The site addressed here poses a problem of mixed chemistry: its nonpolar side chains need cover from water, while the acidic and basic groups around them need solvent or a partner. The target is a type II toxin-antitoxin system toxin of the RelE/ParE family from Bacillales, possibly a single domain of it. The binder is an 84-residue minibinder with two helices. All structures and binding effects reported here are computed, and none is measured.

Target sequence: MYRFSIEDQDWILRFSPNIQIGTEVKQAIISSILQLGKDLPLYSHGESFIIMNDQLGIIIFNVEKIPSMILTVSNIVTENNWYIQKNLTIKRYLKE

Starting binder sequence: GLTEEEFEEFVPRLMSKFFKKLRKVKRKMKRELRKAVKGVSSEEERRREKRKVRRNAFDTVMSMERELEEKIEEEEEKLEESQQ

Folding the sequences together gives this model.
Amino acid sequence: MYRFSIEDQDWILRFSPNIQIGTEVKQAIISSILQLGKDLPLYSHGESFIIMNDQLGIIIFNVEKIPSMILTVSNIVTENNWYIQKNLTIKRYLKE
Amino acid sequence: GLTEEEFEEFVPRLMSKFFKKLRKVKRKMKRELRKAVKGVSSEEERRREKRKVRRNAFDTVMSMERELEEKIEEEEEKLEESQQ
């Protein structure tokens, strides 16, 4: 877990349990959050949104603000990484 | 229904179509984000427009993912029935 501040707000960065993260992916996500900057406070509690990252493709975030401000990475959609996360479901269909 | 061989070919094709659609979503999103800052003088208005673009893209991708999962589950059920 990771803590950060934007516009005098304290946020927690969290990752969904199914997301496997290497250092390169983590740095790309942090860079995307920094570029988002002042846009982040505009999102409402319970809102989800997508940003694009040139290295990763699509990063999906979910916002919680009650009781604490939490930004959750709910998915990372690249052809390779997304296949890994969905492959468990698809392997069941393809095997046997 | 599909045979097992047909099912094994169906899912990879469906995934390929999904990723083609996803690339189109990324291109559309890039275009809309550029439009959101062009011709708009207020930073607040630019931020609100970018928020809309990002939220709409999320809705589109989630709808696409739901449709994909439904199609896979439907064909799996047909395959299981044919193997009884």
């Amino acid at each position: 877990m990771y803590r950060f501040s934007i516009e005098d707000q304290d946020w927690i960065l969290r990752f969904s349990p199914n997301i496997q993260i290497g250092t390169e992916v983590k740095q790309a996500i942090i860079s995307s959050i920094l570029q988002l900057g002042k846009d982040l406070p505009l999102y409402s509690h319970g809102e989800s949104f997508i940003i694009m990252n040139d290295q990763l493709g699509i990063i999906i975030f979910n916002v919680e603000k009650i009781p604490s401000m939490i930004l959750t990475v709910s998915n990372i959609v690249t052809e390779n990484n997304w296949y890994i996360q969905k492959n468990l479901t698809i392997k069941r269909y393809l095997k046997e | 229904g599909l045979t097992e061989e047909e099912f094994e070919e169906f899912v990879p094709r469906l995934m390929s179509k999904f990723f083609k659609k996803l690339r189109k979503v990324k291109r559309k999103m890039k275009r809309e984000l550029r439009k959101a800052v062009k011709g708009v003088s207020s930073e607040e208005e630019r931020r609100r427009e970018k928020r809309k673009v990002r939220r709409n893209a999320f809705d589109t991708v989630m709808s696409m993912e739901r449709e994909l999962e439904e199609k896979i589950e439907e064909e799996e059920e047909k395959l299981e029935e044919s193997q009884q």

In the starting model, the binder's first helix lays M15, F19 and L22 across a target surface that includes W82, V77 and I58. Its second helix sets F58 against target residues S48 to I50 and directs basic side chains toward target D39 and E47. Each mutant is compared with the parent, the best design up to that point.

Should F19V+R51W be adopted, the target is predicted to be held far more weakly. In the parent, binder F19 packs against target E79 and W82. Binder R51 lies on target L42 and Y43, hydrogen-bonds to the L42 backbone and forms a salt bridge with E47. The mutant yields no reliable binding geometry, so neither the smaller side chain nor the bulky neutral one can be singled out.

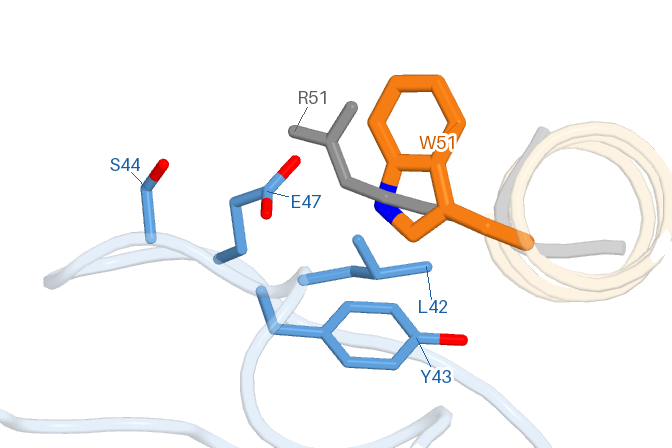
R51W near target L42, Y43 and E47, with the old side chain in gray, the new one in orange and target residues in blue. In every panel, a dashed line is a polar contact in that particular model; the text goes by what most predictions agree on, which may be fewer bonds.

With V11A, predicted binding improves over the parent. Binder V11 only grazes target I90, and alanine makes no persistent contact. The binder shifts, and its F7 takes over from M15 in packing on I90. Removing two methyl groups may let the first helix settle more favorably. V11A is carried forward.

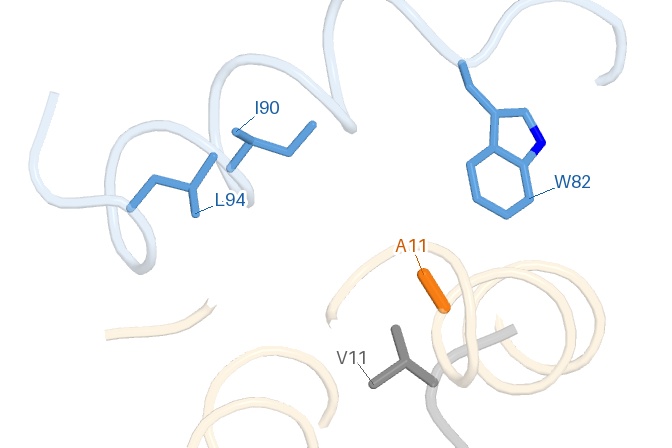
V11A with target W82, I90 and L94.

If R51H is applied, binding is expected to go down. Histidine still rests on target L42 and Y43, but the salt bridge to E47 becomes a hydrogen bond, and binder R54 loses its hydrogen bond to Y43. In this pose, the shorter and largely neutral side chain seems to support the polar network less well.

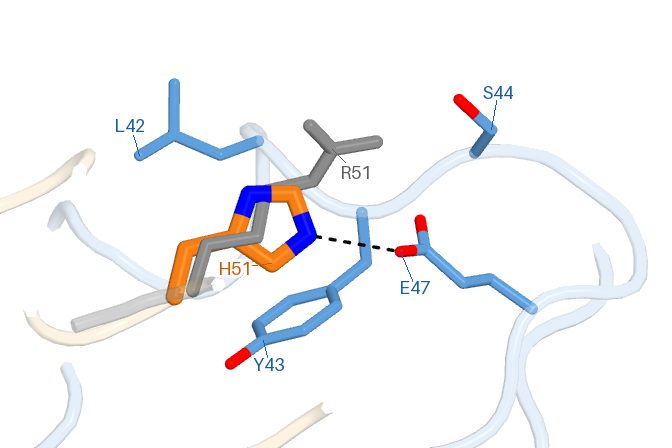
R51H beside target L42, Y43 and E47.

Following L22V+R51H, the target is predicted to be bound better than by the parent. Binder residue 22 keeps target I58 and exchanges V77 for M52, while H51 packs on target L42 and Y43 without engaging E47. The binder repositions: its P12, F18 and F19 gain target Y83, I58 and G57, respectively, while its F19, K26 and M29 lose W82, I58 and I50. Since R51H alone is unfavorable in the same parent, the gain probably comes from the smaller valine reseating the helix, alone or in concert with histidine. Both mutations are retained.

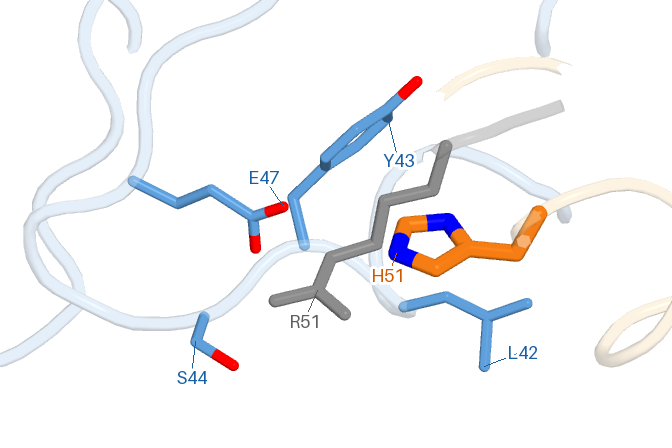
R51H, in the mutant also carrying L22V, near target L42, Y43 and E47.

By the model's reckoning, the V61I variant is a weaker binder than the parent. This second-helix residue keeps target I50 but trades I58 for M52, which binder V25 no longer reaches. Binder R55 gains packing on target E47 and a hydrogen bond to the S48 backbone, evidently without compensating. The extra carbon may crowd a nonpolar cluster that valine already fills.

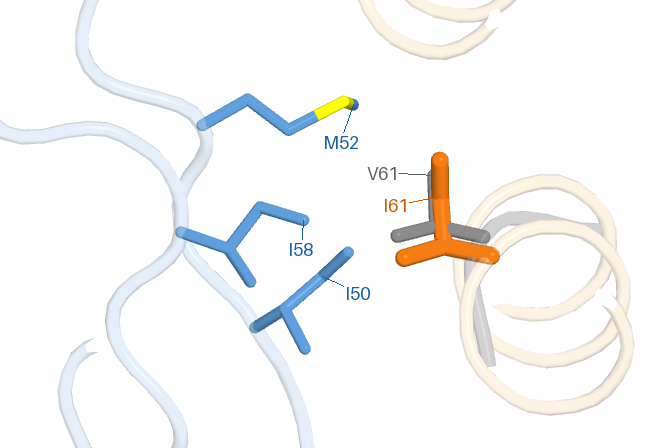
V61I among target I50, M52 and I58.

Checked in silico, P12W+K26R looks like a downgrade. Tryptophan packs on target Y83 as proline does. Arginine reproduces the lysine's packing and backbone hydrogen bond at target M52, along with its salt bridge to D54. Binder A11 and E69 even gain target W82 and L94, respectively, so the contacts do not explain the decline.

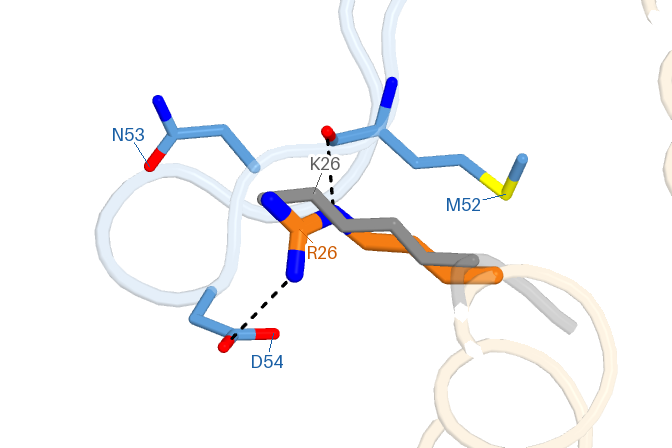
K26R alongside target M52, N53 and D54.

Should H51R+E69Q be adopted, a weaker hold on the target is predicted. Arginine restores the salt bridge to target E47 and keeps L42, but gives up Y43. Binder R47 gains target L42, and binder R54 loses target L36. Binder residue 69 has no lasting contact in either form. Histidine may suit the shifted pose better than arginine, although the second mutation leaves this uncertain.

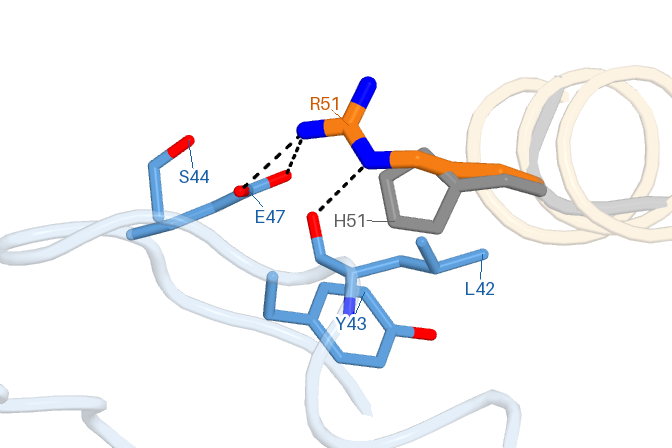
H51R with target L42, Y43 and E47.

With F18E+F19N+M62I, predicted binding deteriorates sharply. In the parent, binder F19 spans target G57, I58, V77, T78 and E79, whereas asparagine reaches only E79, hydrogen-bonding to its backbone. Binder residue 18 moves from target I58 to W82, and residue 62 loses target I60. The pose changes, and binder V22 and V25 both leave target M52. Replacing two aromatic rings with polar groups plausibly strips the nonpolar patch of its cover, though M62I may contribute.

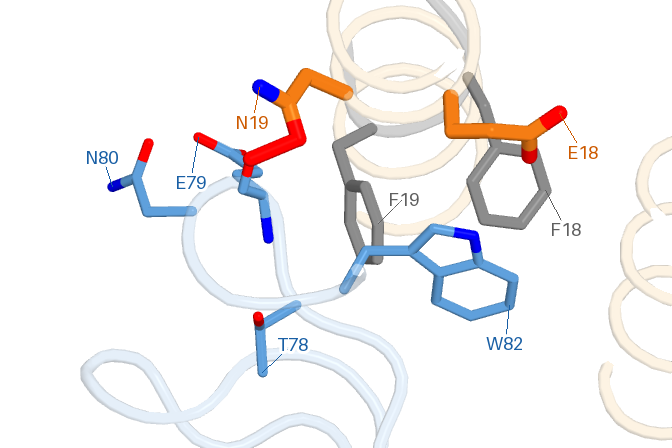
F19N and F18E near target T78, E79 and W82, with the old binder laid onto the new pose.

If E8L+S16T is applied, binding is expected to stay roughly flat. Binder E8 only brushes target Y83 and N87, and leucine finds no stable partner. Serine and threonine at binder position 16 are equally marginal to target E79. Both positions seem too peripheral here for added nonpolar surface to count.

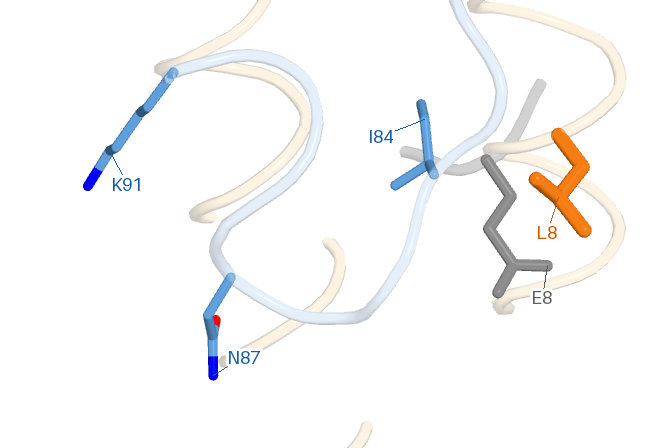
E8L with target I84, N87 and K91.

Following P12E+F19W+R54P, the target is predicted to be bound far worse than by the parent. Binder residue 12 loses target Y83, and tryptophan at 19 keeps only E79 from the phenylalanine's broad footprint. Proline at 54 abandons target L36 and the salt bridge to D39, instead touching F49 and making a backbone hydrogen bond with I50. The binder shifts, and its F18, V22 and V25 lose their hold on target I58 or M52. An oversized ring, a lost charge pair and a proline within a helix are all plausible causes.

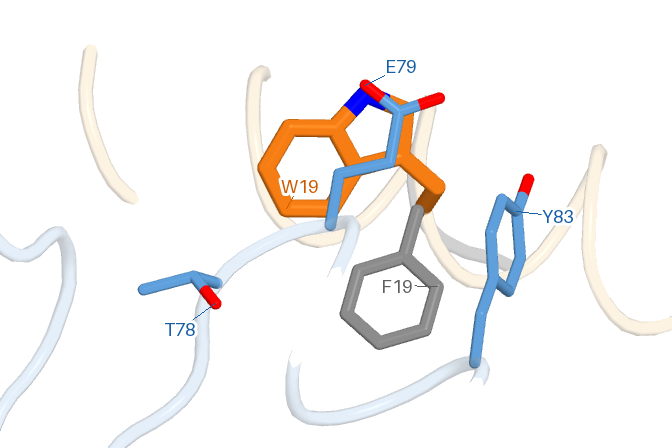
F19W near target T78, E79 and Y83, with the old binder laid onto the new pose.

By the model's reckoning, P12K+M29Q+K30E makes a stronger binder than the parent. Binder residue 12 leaves target Y83, residue 29 loosens its contact with target M52, and residue 30 remains unengaged. Binder K26 also loses its hydrogen bond to the M52 backbone. These losses do not account for the gain, which might instead reflect a more regular first helix once proline is removed. All three mutations enter the parent.

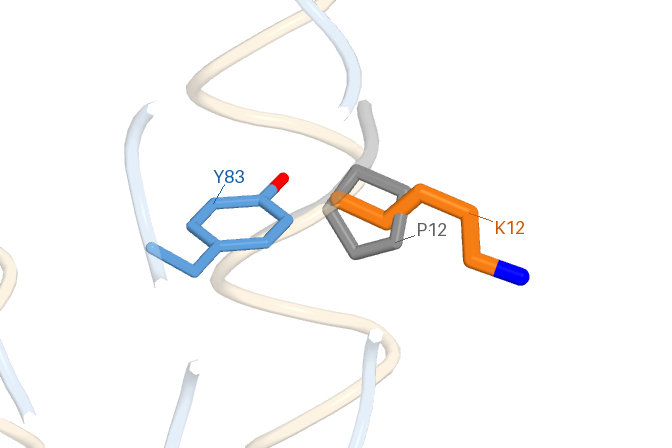
P12K and target Y83.

Checked in silico, E43D looks like a wash. The binder's glutamate just skims target K38, and the shorter aspartate makes no regular contact. Binder E76 picks up target I90 to no evident effect. So marginal an approach to the lysine probably contributes little.

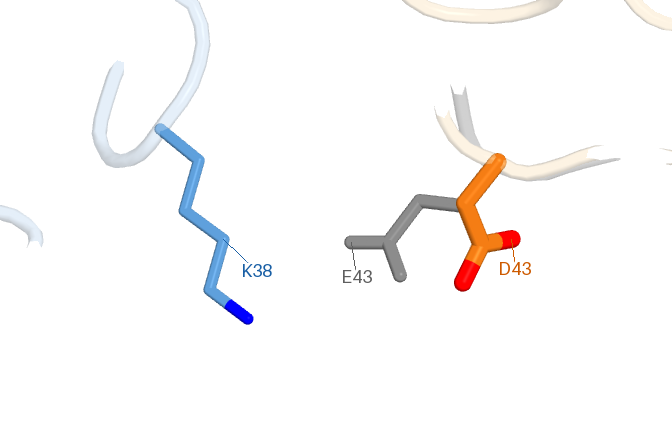
E43D and target K38.

Should E65Y+E69Q be adopted, the target is predicted to be held more tightly. Neither binder glutamate has a persistent contact in the current parent. Tyrosine now packs on target V77, while glutamine lightly touches target K91. An aromatic ring extending the cover of the nonpolar patch is the likelier explanation, but E65Y is not tested alone. Both mutations are kept.

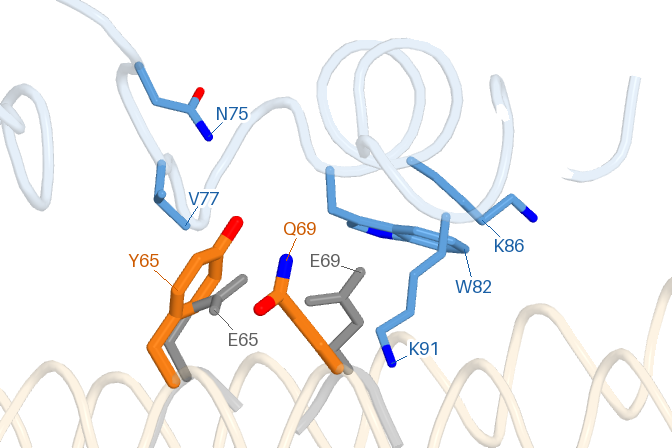
E65Y and E69Q with target V77, W82, K86 and K91.

With E8L+R23N+K50Y, predicted binding falls steeply. Asparagine loses binder R23's salt bridge to target E79, and tyrosine replaces binder K50's salt bridge to target D39 with simple packing. In the shifted pose, binder L8 reaches target Y93, binder R46 pairs with D39, and binder H51 hydrogen-bonds to target E47. Because E8L is tolerated in an earlier mutant, the two lost positive charges are the more probable cause.

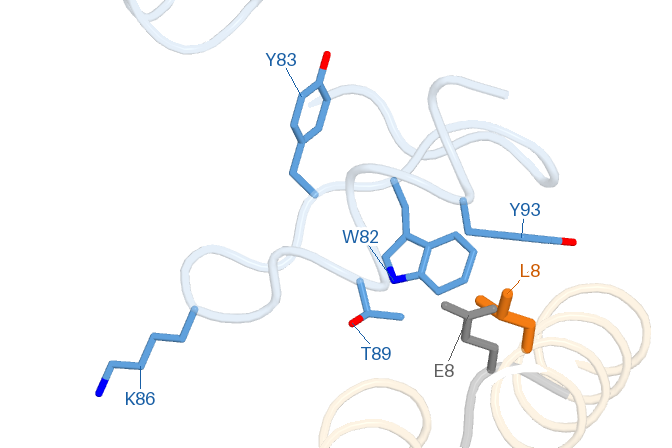
E8L with target Y83, K86 and Y93.

If L14K+R34E+K50R is applied, binding is expected to remain about level. Binder positions 14 and 34 do not engage the target before or after. Arginine at 50 preserves the salt bridge to target D39, which suggests that either basic side chain can serve there.

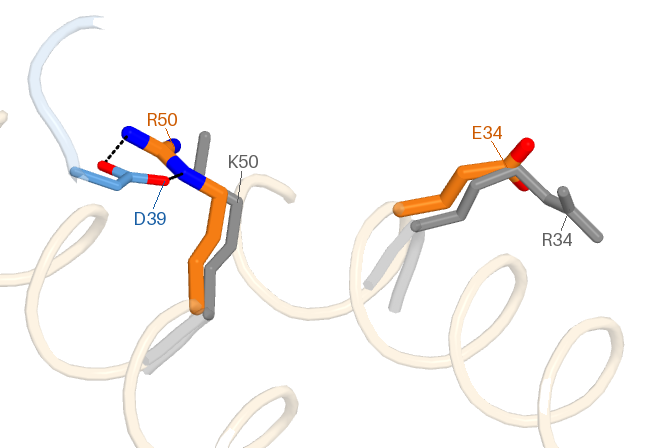
K50R and R34E, shown with target D39.

Following G1H+R48L+E76H, the target is predicted to be bound about as well as by the parent. The binder's N-terminal residue stays unengaged, residue 48 loses a faint contact with target L42, and residue 76 exchanges a glancing approach to target K95 for packing on Y93. As the pose shifts, binder R47 pairs with target D39 and binder I72 meets target I90. These additions bring no clear net benefit, and the parent stands.

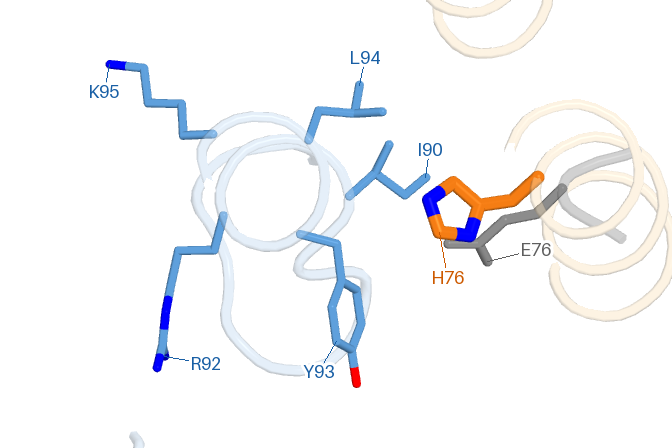
E76H with target I90, Y93 and K95.

The best design overall carries V11A+P12K+L22V+M29Q+K30E+R51H+E65Y+E69Q. Its predicted binding is far better than that of the starting design, and its interface is modelled with confidence.

Final binder sequence: GLTEEEFEEFAKRLMSKFFKKVRKVKRKQERELRKAVKGVSSEEERRREKHKVRRNAFDTVMSMYRELQEKIEEEEEKLEESQQ

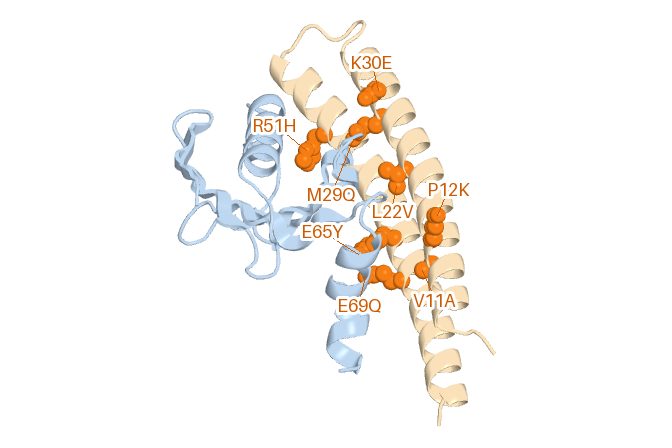
The whole final complex, with the target in pale blue, the binder in pale orange and the side chains that differ from the start as orange spheres.

The predictions favor closely fitted nonpolar cover for target I50, M52, I58, I60 and V77. The binder supplies it through aromatic F18, F19, F58 and Y65, compact V22, V25 and V61, and flexible M62, while its A11 and M15 cover target W82. Around this core, the models favor basic side chains facing the target's acids: binder R23 to E79, K26 to D54, R47 to E7, K50 (or arginine) and R54 to D39, and R55 to E47. Histidine at binder position 51 suits target L42 and Y43, but appears favorable only alongside V22.

The predictions argue against extra bulk at binder positions 11 and 61, and probably 22. They also caution against replacing F19, making F18 polar, neutralizing R23 and K50 together, or placing proline at 54, although each of these is seen only in combination with other mutations. Additional contacts at the rim do not reliably improve predicted binding.